# An antibody Fv against ribonuclease VapC

The target, ribonuclease VapC: MSVVVLDTDVASALLRRRVSGVLSEALAESIPAITFVTVGELTKWTLVRRWGPRRLDNLKIFMASMLVLPYDQRVAAQWGELQAYAQLRGRPRPVNDSWIAACCLVRDLPLATFNTRDYLDFAEHEGLDLLATT

The starting Fv: VH: EVQLVQSGAEVKKPGSSVKVSCKASGGSFSSRRFSWVRQAPGQGLEWMGVIRPKYGHIDYAQKFQGRVTITADESTSTAYMELSSLRSEDTAVYYCARFGGDEDPSNLGYWGQGTLVTVSS VL: NFMLTQPHSVSESPGKTVTISCTRSSGNIGVRYVQWYQQRPGSAPTTVIYRNNERPSGVPDRFSGSIDSSSNSASLTISGLKTEDEADYYCQSSDSSHRGAVFGGGTKLTVL

Co-folded model of the target and the binder:
Amino acid sequence: MSVVVLDTDVASALLRRRVSGVLSEALAESIPAITFVTVGELTKWTLVRRWGPRRLDNLKIFMASMLVLPYDQRVAAQWGELQAYAQLRGRPRPVNDSWIAACCLVRDLPLATFNTRDYLDFAEHEGLDLLATT
Amino acid sequence: EVQLVQSGAEVKKPGSSVKVSCKASGGSFSSRRFSWVRQAPGQGLEWMGVIRPKYGHIDYAQKFQGRVTITADESTSTAYMELSSLRSEDTAVYYCARFGGDEDPSNLGYWGQGTLVTVSS
Amino acid sequence: NFMLTQPHSVSESPGKTVTISCTRSSGNIGVRYVQWYQQRPGSAPTTVIYRNNERPSGVPDRFSGSIDSSSNSASLTISGLKTEDEADYYCQSSDSSHRGAVFGGGTKLTVL
Repeated sequence: MSVVVLDTDVASALLRRRVSGVLSEALAESIPAITFVTVGELTKWTLVRRWGPRRLDNLKIFMASMLVLPYDQRVAAQWGELQAYAQLRGRPRPVNDSWIAACCLVRDLPLATFNTRDYLDFAEHEGLDLLATT
Repeated sequence: EVQLVQSGAEVKKPGSSVKVSCKASGGSFSSRRFSWVRQAPGQGLEWMGVIRPKYGHIDYAQKFQGRVTITADESTSTAYMELSSLRSEDTAVYYCARFGGDEDPSNLGYWGQGTLVTVSS
Repeated sequence: NFMLTQPHSVSESPGKTVTISCTRSSGNIGVRYVQWYQQRPGSAPTTVIYRNNERPSGVPDRFSGSIDSSSNSASLTISGLKTEDEADYYCQSSDSSHRGAVFGGGTKLTVL
């Protein structure tokens, strides 16, 4: 059984039980993981959106059930390469998308995202593996 | 343009080993996945295994686990496949193929010319 | 893991349309992108469709791909058949590890 990394949007949808169809079946065959970036983004959302105790408890349970990929020096170096090469190609990429991609690439793990177009440059040039979601 | 050039045809005896090379040019090597796929005469394509040289990630098809060894040499941009304990059933054309291209890492977009390995007594 | 099943052969006349099926044995066909390869005798395969329905540069628009979740299958459709389309065709998807490949058994297309 293989690990599939979720970007923040897919993780959020999974938390809210809004993942259905093809992606839901793919995740059922896999061990879902999130990155340290998604942990931070979800934490930000709970504070900005002023989540109540019930929703915070649900998030805690969800986070405890997830494999969380940390950063380390290999991930940081990979992030630097992604940022630099994208810039040199004239297509600079967002910082957080680059952290998520770096976590995937160092571990040779596929990424599940609703926005595959946002990651296609990394797929083409750095070999990021994208799970089918459409 | 990405090109994959394989070593030449080989004739081998049962019980021996063969090592086929695949030299990549015209694109990045370290970050890409390179697969080995074989095709016996009159048969379909059969996936054998894959390597991504950066970080040393390797997977083998269960059928070949224990008999196949896939390696890469980054300094020469060359992938290798070694198949041991050869049998007559291993007679096939062996292809290397690179994942990626056209923005899809699951697409085997680049193929070598194939290496015929004949196993006969 | 899963299997991809294709018909052994199909045939059709020049100018007509043919559809080659690729049925997945377990799990949903849509969870992994499907590629299609054309192989002429004595040659390595070449991609004619990737990501279910995309064409590489240089592949004629008469080649198209689709996914049908209800039959759990992918299809390659070739319209306006030409004699040069006579070849073996293979579907392929990622294996359960996401790093490897699963091939269909191949379909010999004869253009009569």

The site on VapC includes helical residues around Glu25, Gln78, Val106 and Glu124, strand residues Ser2 and Val4, and loops spanning Asp108 to Pro110 and Gly127 to Thr134. It mixes acidic side chains with small hydrophobic patches.

Binder residues always carry VH or VL, and residues without a chain label belong to the target. Numbering is sequential along each chain. Each variant is built on and compared with the reference, the best design so far. All structures and effects on binding here are computed, and none is measured.

## The VH loops and the surface around Glu124 and Glu81

Variant 1 combines VH S31T and VH R52D, which are predicted to make the Fv bind far worse. In the starting design, VH Ser31 rests against Glu126, while VH Arg52 only grazes Leu105, Asp108 and Glu126. The variant cannot be placed reliably on the target, so its contacts are unknown. An aspartate near two carboxylates would plausibly be repelled, but the two mutations cannot be judged separately.

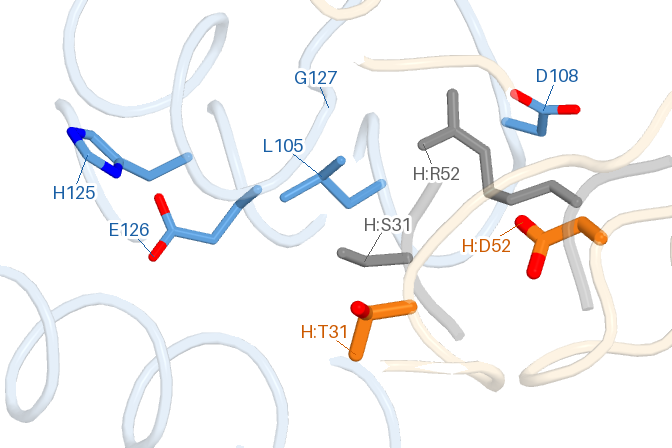
VH R52D and VH S31T near Asp108 and Glu126, with old side chains in gray, new ones in orange and target residues in blue. Throughout, dashed lines are the polar contacts of just the one model drawn; only those that persist from model to model count as bonds in the text.

In variant 2, with VH R32F and VH E103Y, predicted recognition improves over the reference. VH Arg32 hydrogen-bonds to the Glu124 backbone and touches His125, whereas the phenylalanine lies along the whole stretch from Glu124 to Gly127. VH Glu103 puts a negative charge beside Glu124, and its neutral replacement makes no lasting contact. Elsewhere, VH Arg33 gains a salt bridge to Asp129 and VH Tyr55 reaches Leu105. Broader packing and relief of repulsion may both contribute. This variant becomes the reference.

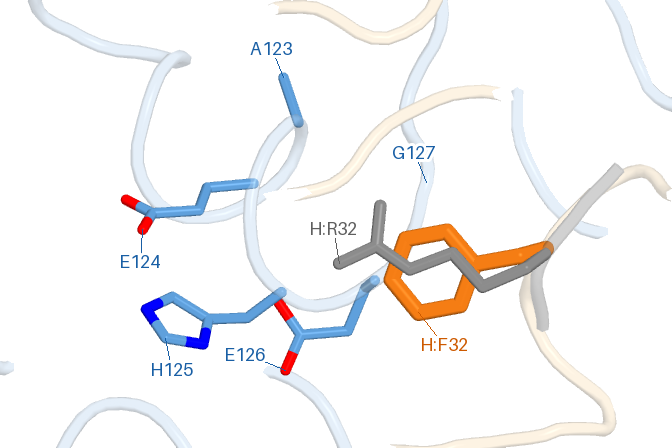
VH R32F beside the target segment from Ala123 to Gly127.

Variant 3 sets VH K54Y and VL S97N against the new reference, and its computed binding is far weaker. VH Lys54 forms a salt bridge with Glu81, while VL Ser97 hardly meets Ser2. No dependable bound structure emerges for the variant, so loss of the charge pair is only a likely explanation.

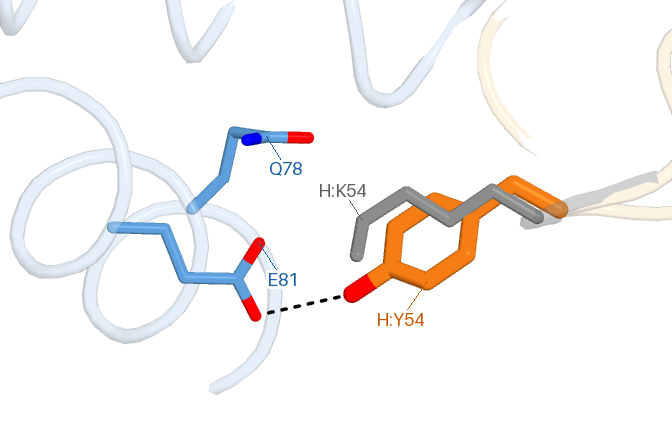
VH K54Y with the target's Gln78 and Glu81.

## CDR-H2, CDR-L1 and neighbouring loops

Variant 4, carrying VH S31P and VH H57T, is modelled as a much worse binder than the reference. VH His57 hydrogen-bonds to the Val106 backbone and lies against Arg107 and Asp108. Threonine trades all this for a hydrogen bond to Asp108. The proline keeps the serine's contact with Glu126, but neighbouring VH Phe32 loses its own. Either the altered CDR-H2 contacts or proline's constraint on CDR-H1 could be responsible.

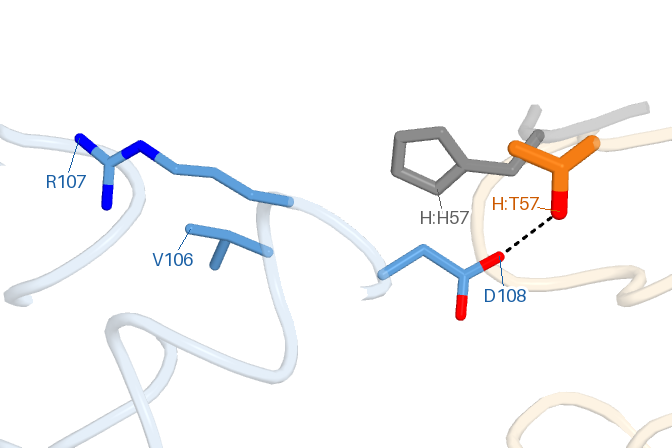
VH H57T next to Val106, Arg107 and Asp108.

In variant 5, VH Y55L and VL G30Q are expected to make the Fv bind far worse. VH Tyr55 hydrogen-bonds to Gln78 and covers Leu105 and Val106. Leucine touches Val106 and Asp108 but has no hydroxyl to offer Gln78. The bond from VH His57 to Val106 also disappears, as do contacts with Glu126 and Leu128. VL Gln30 settles against Val22, which the glycine only brushes. These losses point toward the VH mutation without isolating it.

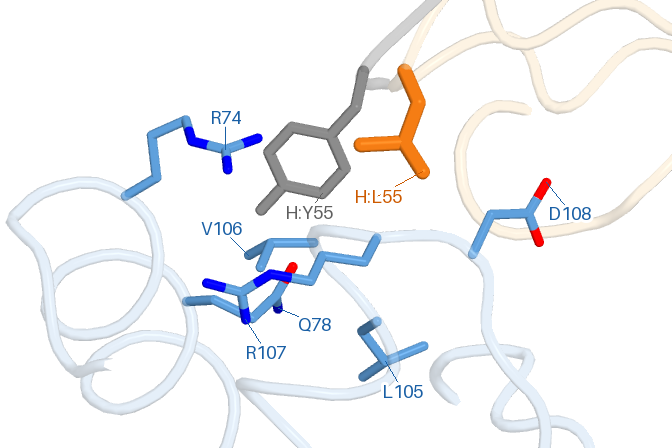
VH Y55L among Gln78, Leu105, Val106 and Asp108.

With VH R52N and VL V31W, variant 6 has much poorer predicted recognition. In the current reference, VH Arg52 forms a salt bridge with Asp108 and a hydrogen bond to the Gly127 backbone. Asparagine still touches Asp108 but makes neither bond. VL Trp31 extends the valine's contacts with Val22 and Ala26 to Glu25 and Glu29, while VL Asn28 loses its packing against Glu25 and VH Phe32 leaves Glu124. The larger ring's reach does not rescue the pair.

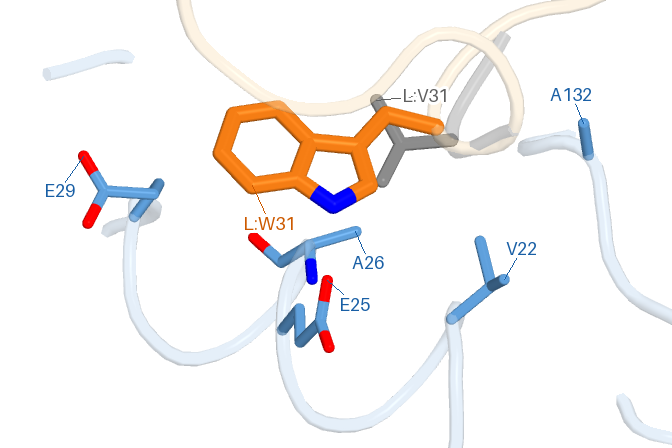
VL V31W facing Val22, Glu25, Ala26 and Glu29.

Variant 7 compares VH R52T alone with the reference, and modelled binding is far weaker. Threonine hydrogen-bonds to Asp108, but the salt bridge and the bond to Gly127 are gone. VH Ser31 exchanges packing for a hydrogen bond at Glu126, and VH Tyr103 gains a bond to Glu124, yet neither compensates. Here the cost belongs to one position, which suggests that arginine's charge and length both matter there.

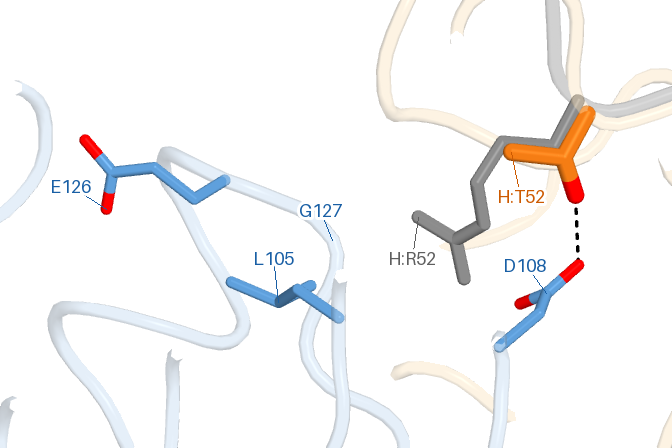
VH R52T with Leu105, Asp108, Glu126 and Gly127.

Variant 8 pairs VH Y55L with VL V31Y and is predicted to be a far worse binder. With the leucine, the bond to Gln78 and the bond from VH His57 to Val106 vanish again, and VH Phe32 parts from Glu126. VL Tyr31 keeps Ala26 and reaches Glu25 and Glu29, but gives up Val22. A similar result with two different VL partners strengthens the inference that leucine is a poor substitute for VH Tyr55.

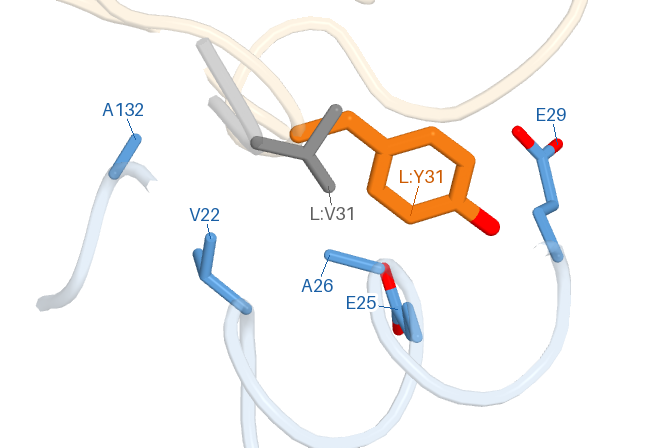
VL V31Y alongside Val22, Glu25, Ala26 and Glu29.

## CDR-L3 and the strand at Ser2 and Val4

In variant 9, VH H57N and VL H98W make no clear difference to predicted binding. VH Asn57 retains only the histidine's contact with Asp108. VL His98 touches Pro110, and the tryptophan adds Val4 and Leu131. VH Tyr55 gains packing against Gln78, while VH Phe32 and VH Pro105 lose some of theirs. New hydrophobic contact may offset the losses, or both mutations may matter little. Either way, a design can hold its rank without the hydrogen bond to Val106. Neither mutation is kept.

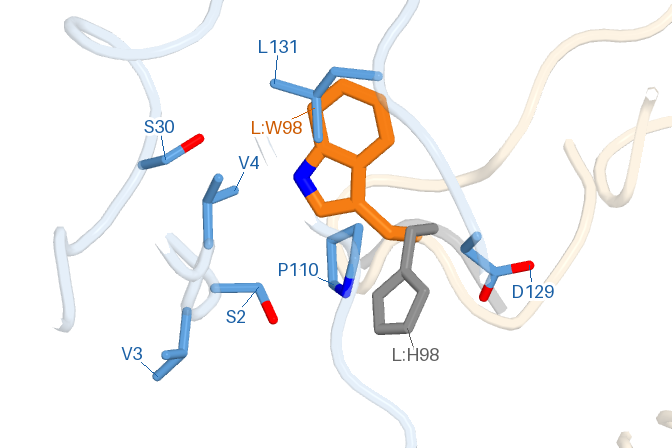
VL H98W near Val4, Pro110 and Leu131.

In variant 10, with VH D104S and VL S96L, computed recognition is better than in the reference. VL Leu96 keeps the serine's backbone hydrogen bond to Ser2 and adds nonpolar contact with Val4. VH Asp104 has no stable partner and the serine only skims Glu124, though removing a negative charge may help near an acidic surface. The backbones of VH Asp102 and VH Tyr103 now bond to Glu124, and that of VL Val31 to Ala132, while some packing at Leu128, Glu25 and Pro110 is lost. The credit cannot be divided, and both mutations enter the reference.

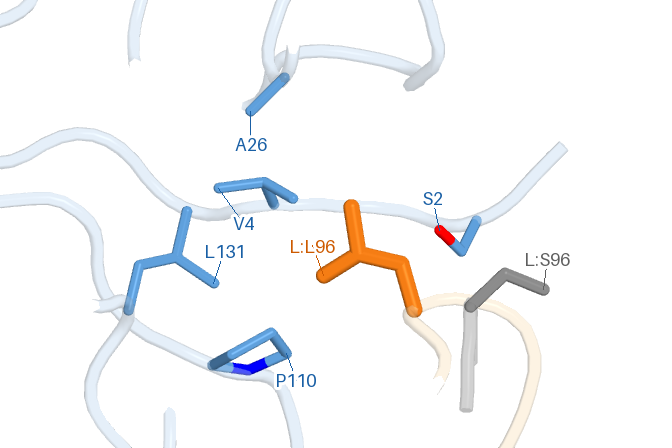
VL S96L with Ser2, Val4 and nearby target residues.

## Around Glu126 and Asp108

Variant 11 tests VH S31K alone against this reference, and predicted binding is stronger. Lysine preserves the serine's packing against Glu126 and adds a salt bridge to it. Nearby, VH Arg33 gains a salt bridge to Asp108 and closer contact with Asp129. Better charge complementarity is the natural reading. The mutation is carried forward.

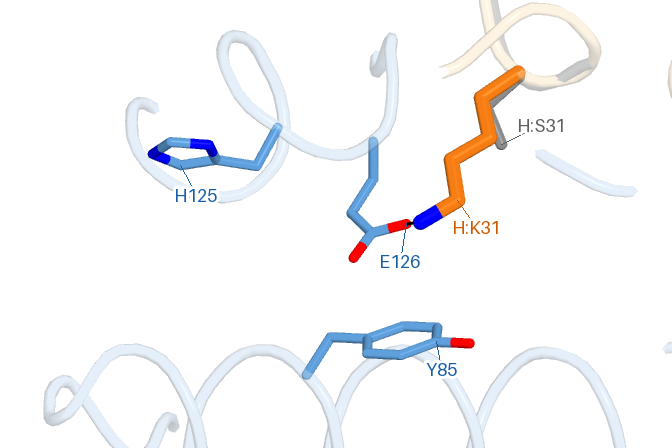
VH S31K beside Tyr85, His125 and Glu126.

Variant 12, with VL Y33L and VL R99K, is modelled as a worse binder than the reference. Leucine touches Ala132 just as VL Tyr33 does. VL Arg99 hydrogen-bonds to the backbones of Arg107 and Asp108 and forms a salt bridge with Asp108, whereas lysine keeps only the packing and backbone bond at Asp108. Contacts from VH Tyr55 to Leu105 and from VL Leu96 to Val4 also lapse. Arginine's branched guanidinium group probably serves several partners better than one amine can, although the lost aromatic ring may contribute too.

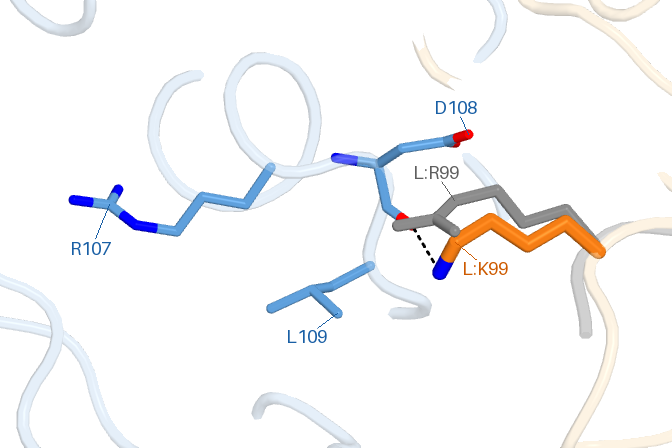
VL R99K at Arg107, Asp108 and Leu109.

## The helix bearing Gln78 and Glu81

With VH K54Y and VH S104H, variant 13 shows far poorer predicted recognition. VH Tyr54 replaces the lysine's salt bridge to Glu81 with a hydrogen bond. VH Ser104 has no persistent contact in this reference, and histidine merely brushes Ala123 and Leu130. Both variants containing VH K54Y fall sharply, suggesting that Glu81 prefers a charged partner, though neither tests that mutation alone.

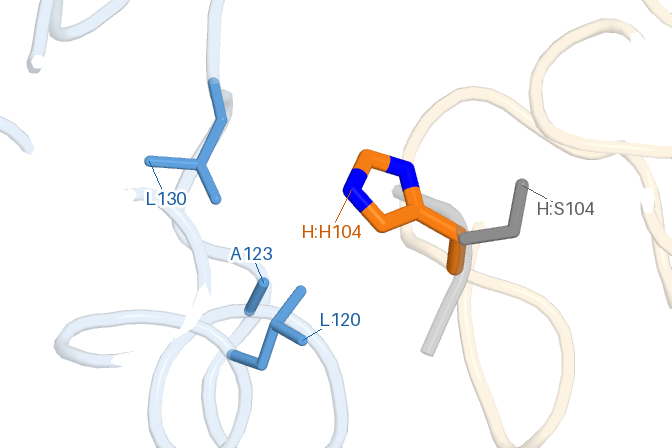
VH S104H near Leu120, Ala123 and Leu130.

In variant 14, VH Y55N and VL G30Y are predicted to make the Fv bind much worse. VH Asn55 bonds to the Leu105 backbone but lacks the tyrosine's hydrophobic packing and its bond to Gln78. VH His57 loses its bond to Val106, and VH Arg33 loses its Asp108 salt bridge and its packing against Asp129. VL Tyr30 meets Val22 more fully than glycine does, and VL Arg51 reaches Leu120, but these gains appear too small to make up the difference.

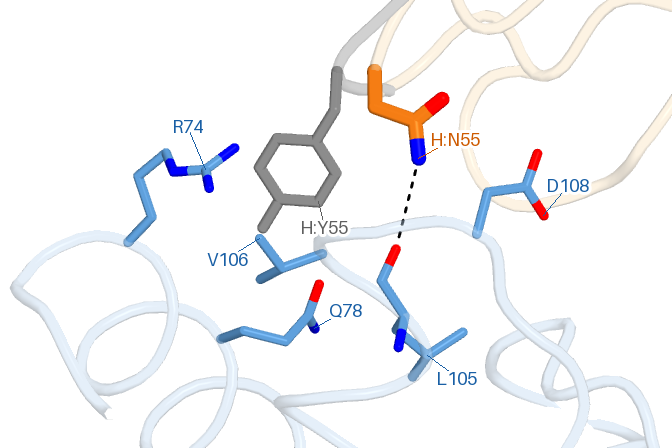
VH Y55N among Gln78, Leu105 and Val106.

## The whole interface

The best design is variant 11, which is predicted to bind far better than the start. It carries VH S31K, VH R32F, VH E103Y, VH D104S and VL S96L.

Its sequence: VH: EVQLVQSGAEVKKPGSSVKVSCKASGGSFSKFRFSWVRQAPGQGLEWMGVIRPKYGHIDYAQKFQGRVTITADESTSTAYMELSSLRSEDTAVYYCARFGGDYSPSNLGYWGQGTLVTVSS VL: NFMLTQPHSVSESPGKTVTISCTRSSGNIGVRYVQWYQQRPGSAPTTVIYRNNERPSGVPDRFSGSIDSSSNSASLTISGLKTEDEADYYCQSSDLSHRGAVFGGGTKLTVL

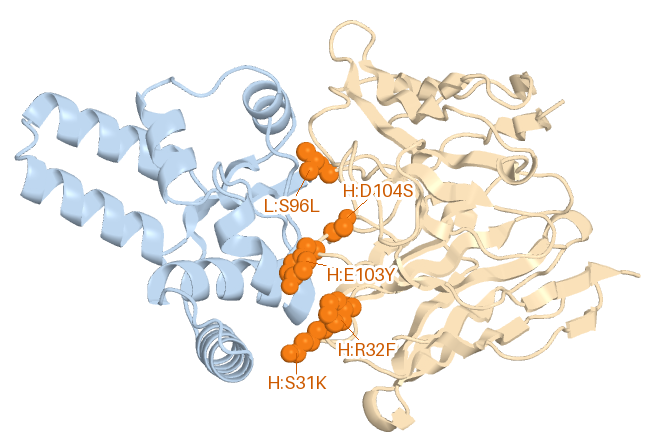
The final complex, with VapC in pale blue, the Fv in pale orange and side chains that differ from the start as orange spheres.

The predictions favor positive side chains facing this target's carboxylates. The clearest evidence, from single mutations, supports VH Arg52 at Asp108 and VH Lys31 at Glu126. Paired mutations also support VH Lys54 at Glu81 and VL Arg99 at Asp108. In the modelled complex, VH Arg33 and VL Arg32 extend this network to Asp129.

Among the charges, the favored design has well-placed rings and nonpolar groups: VH Tyr55 covers Leu105 and Val106 while bonding to Gln78, VH Phe32 lies against Glu124 and His125, and VL Leu96 meets Val4. It also has uncharged residues at VH 103 and VH 104.

The predictions argue against adding acidic side chains near the acidic patch, shortening VH Arg52, removing the charge at VH 54, or replacing VH Tyr55 with leucine or asparagine. Bulkier residues at VL 30 and VL 31 add contacts, but in no variant do they outweigh the accompanying losses in CDR-H2.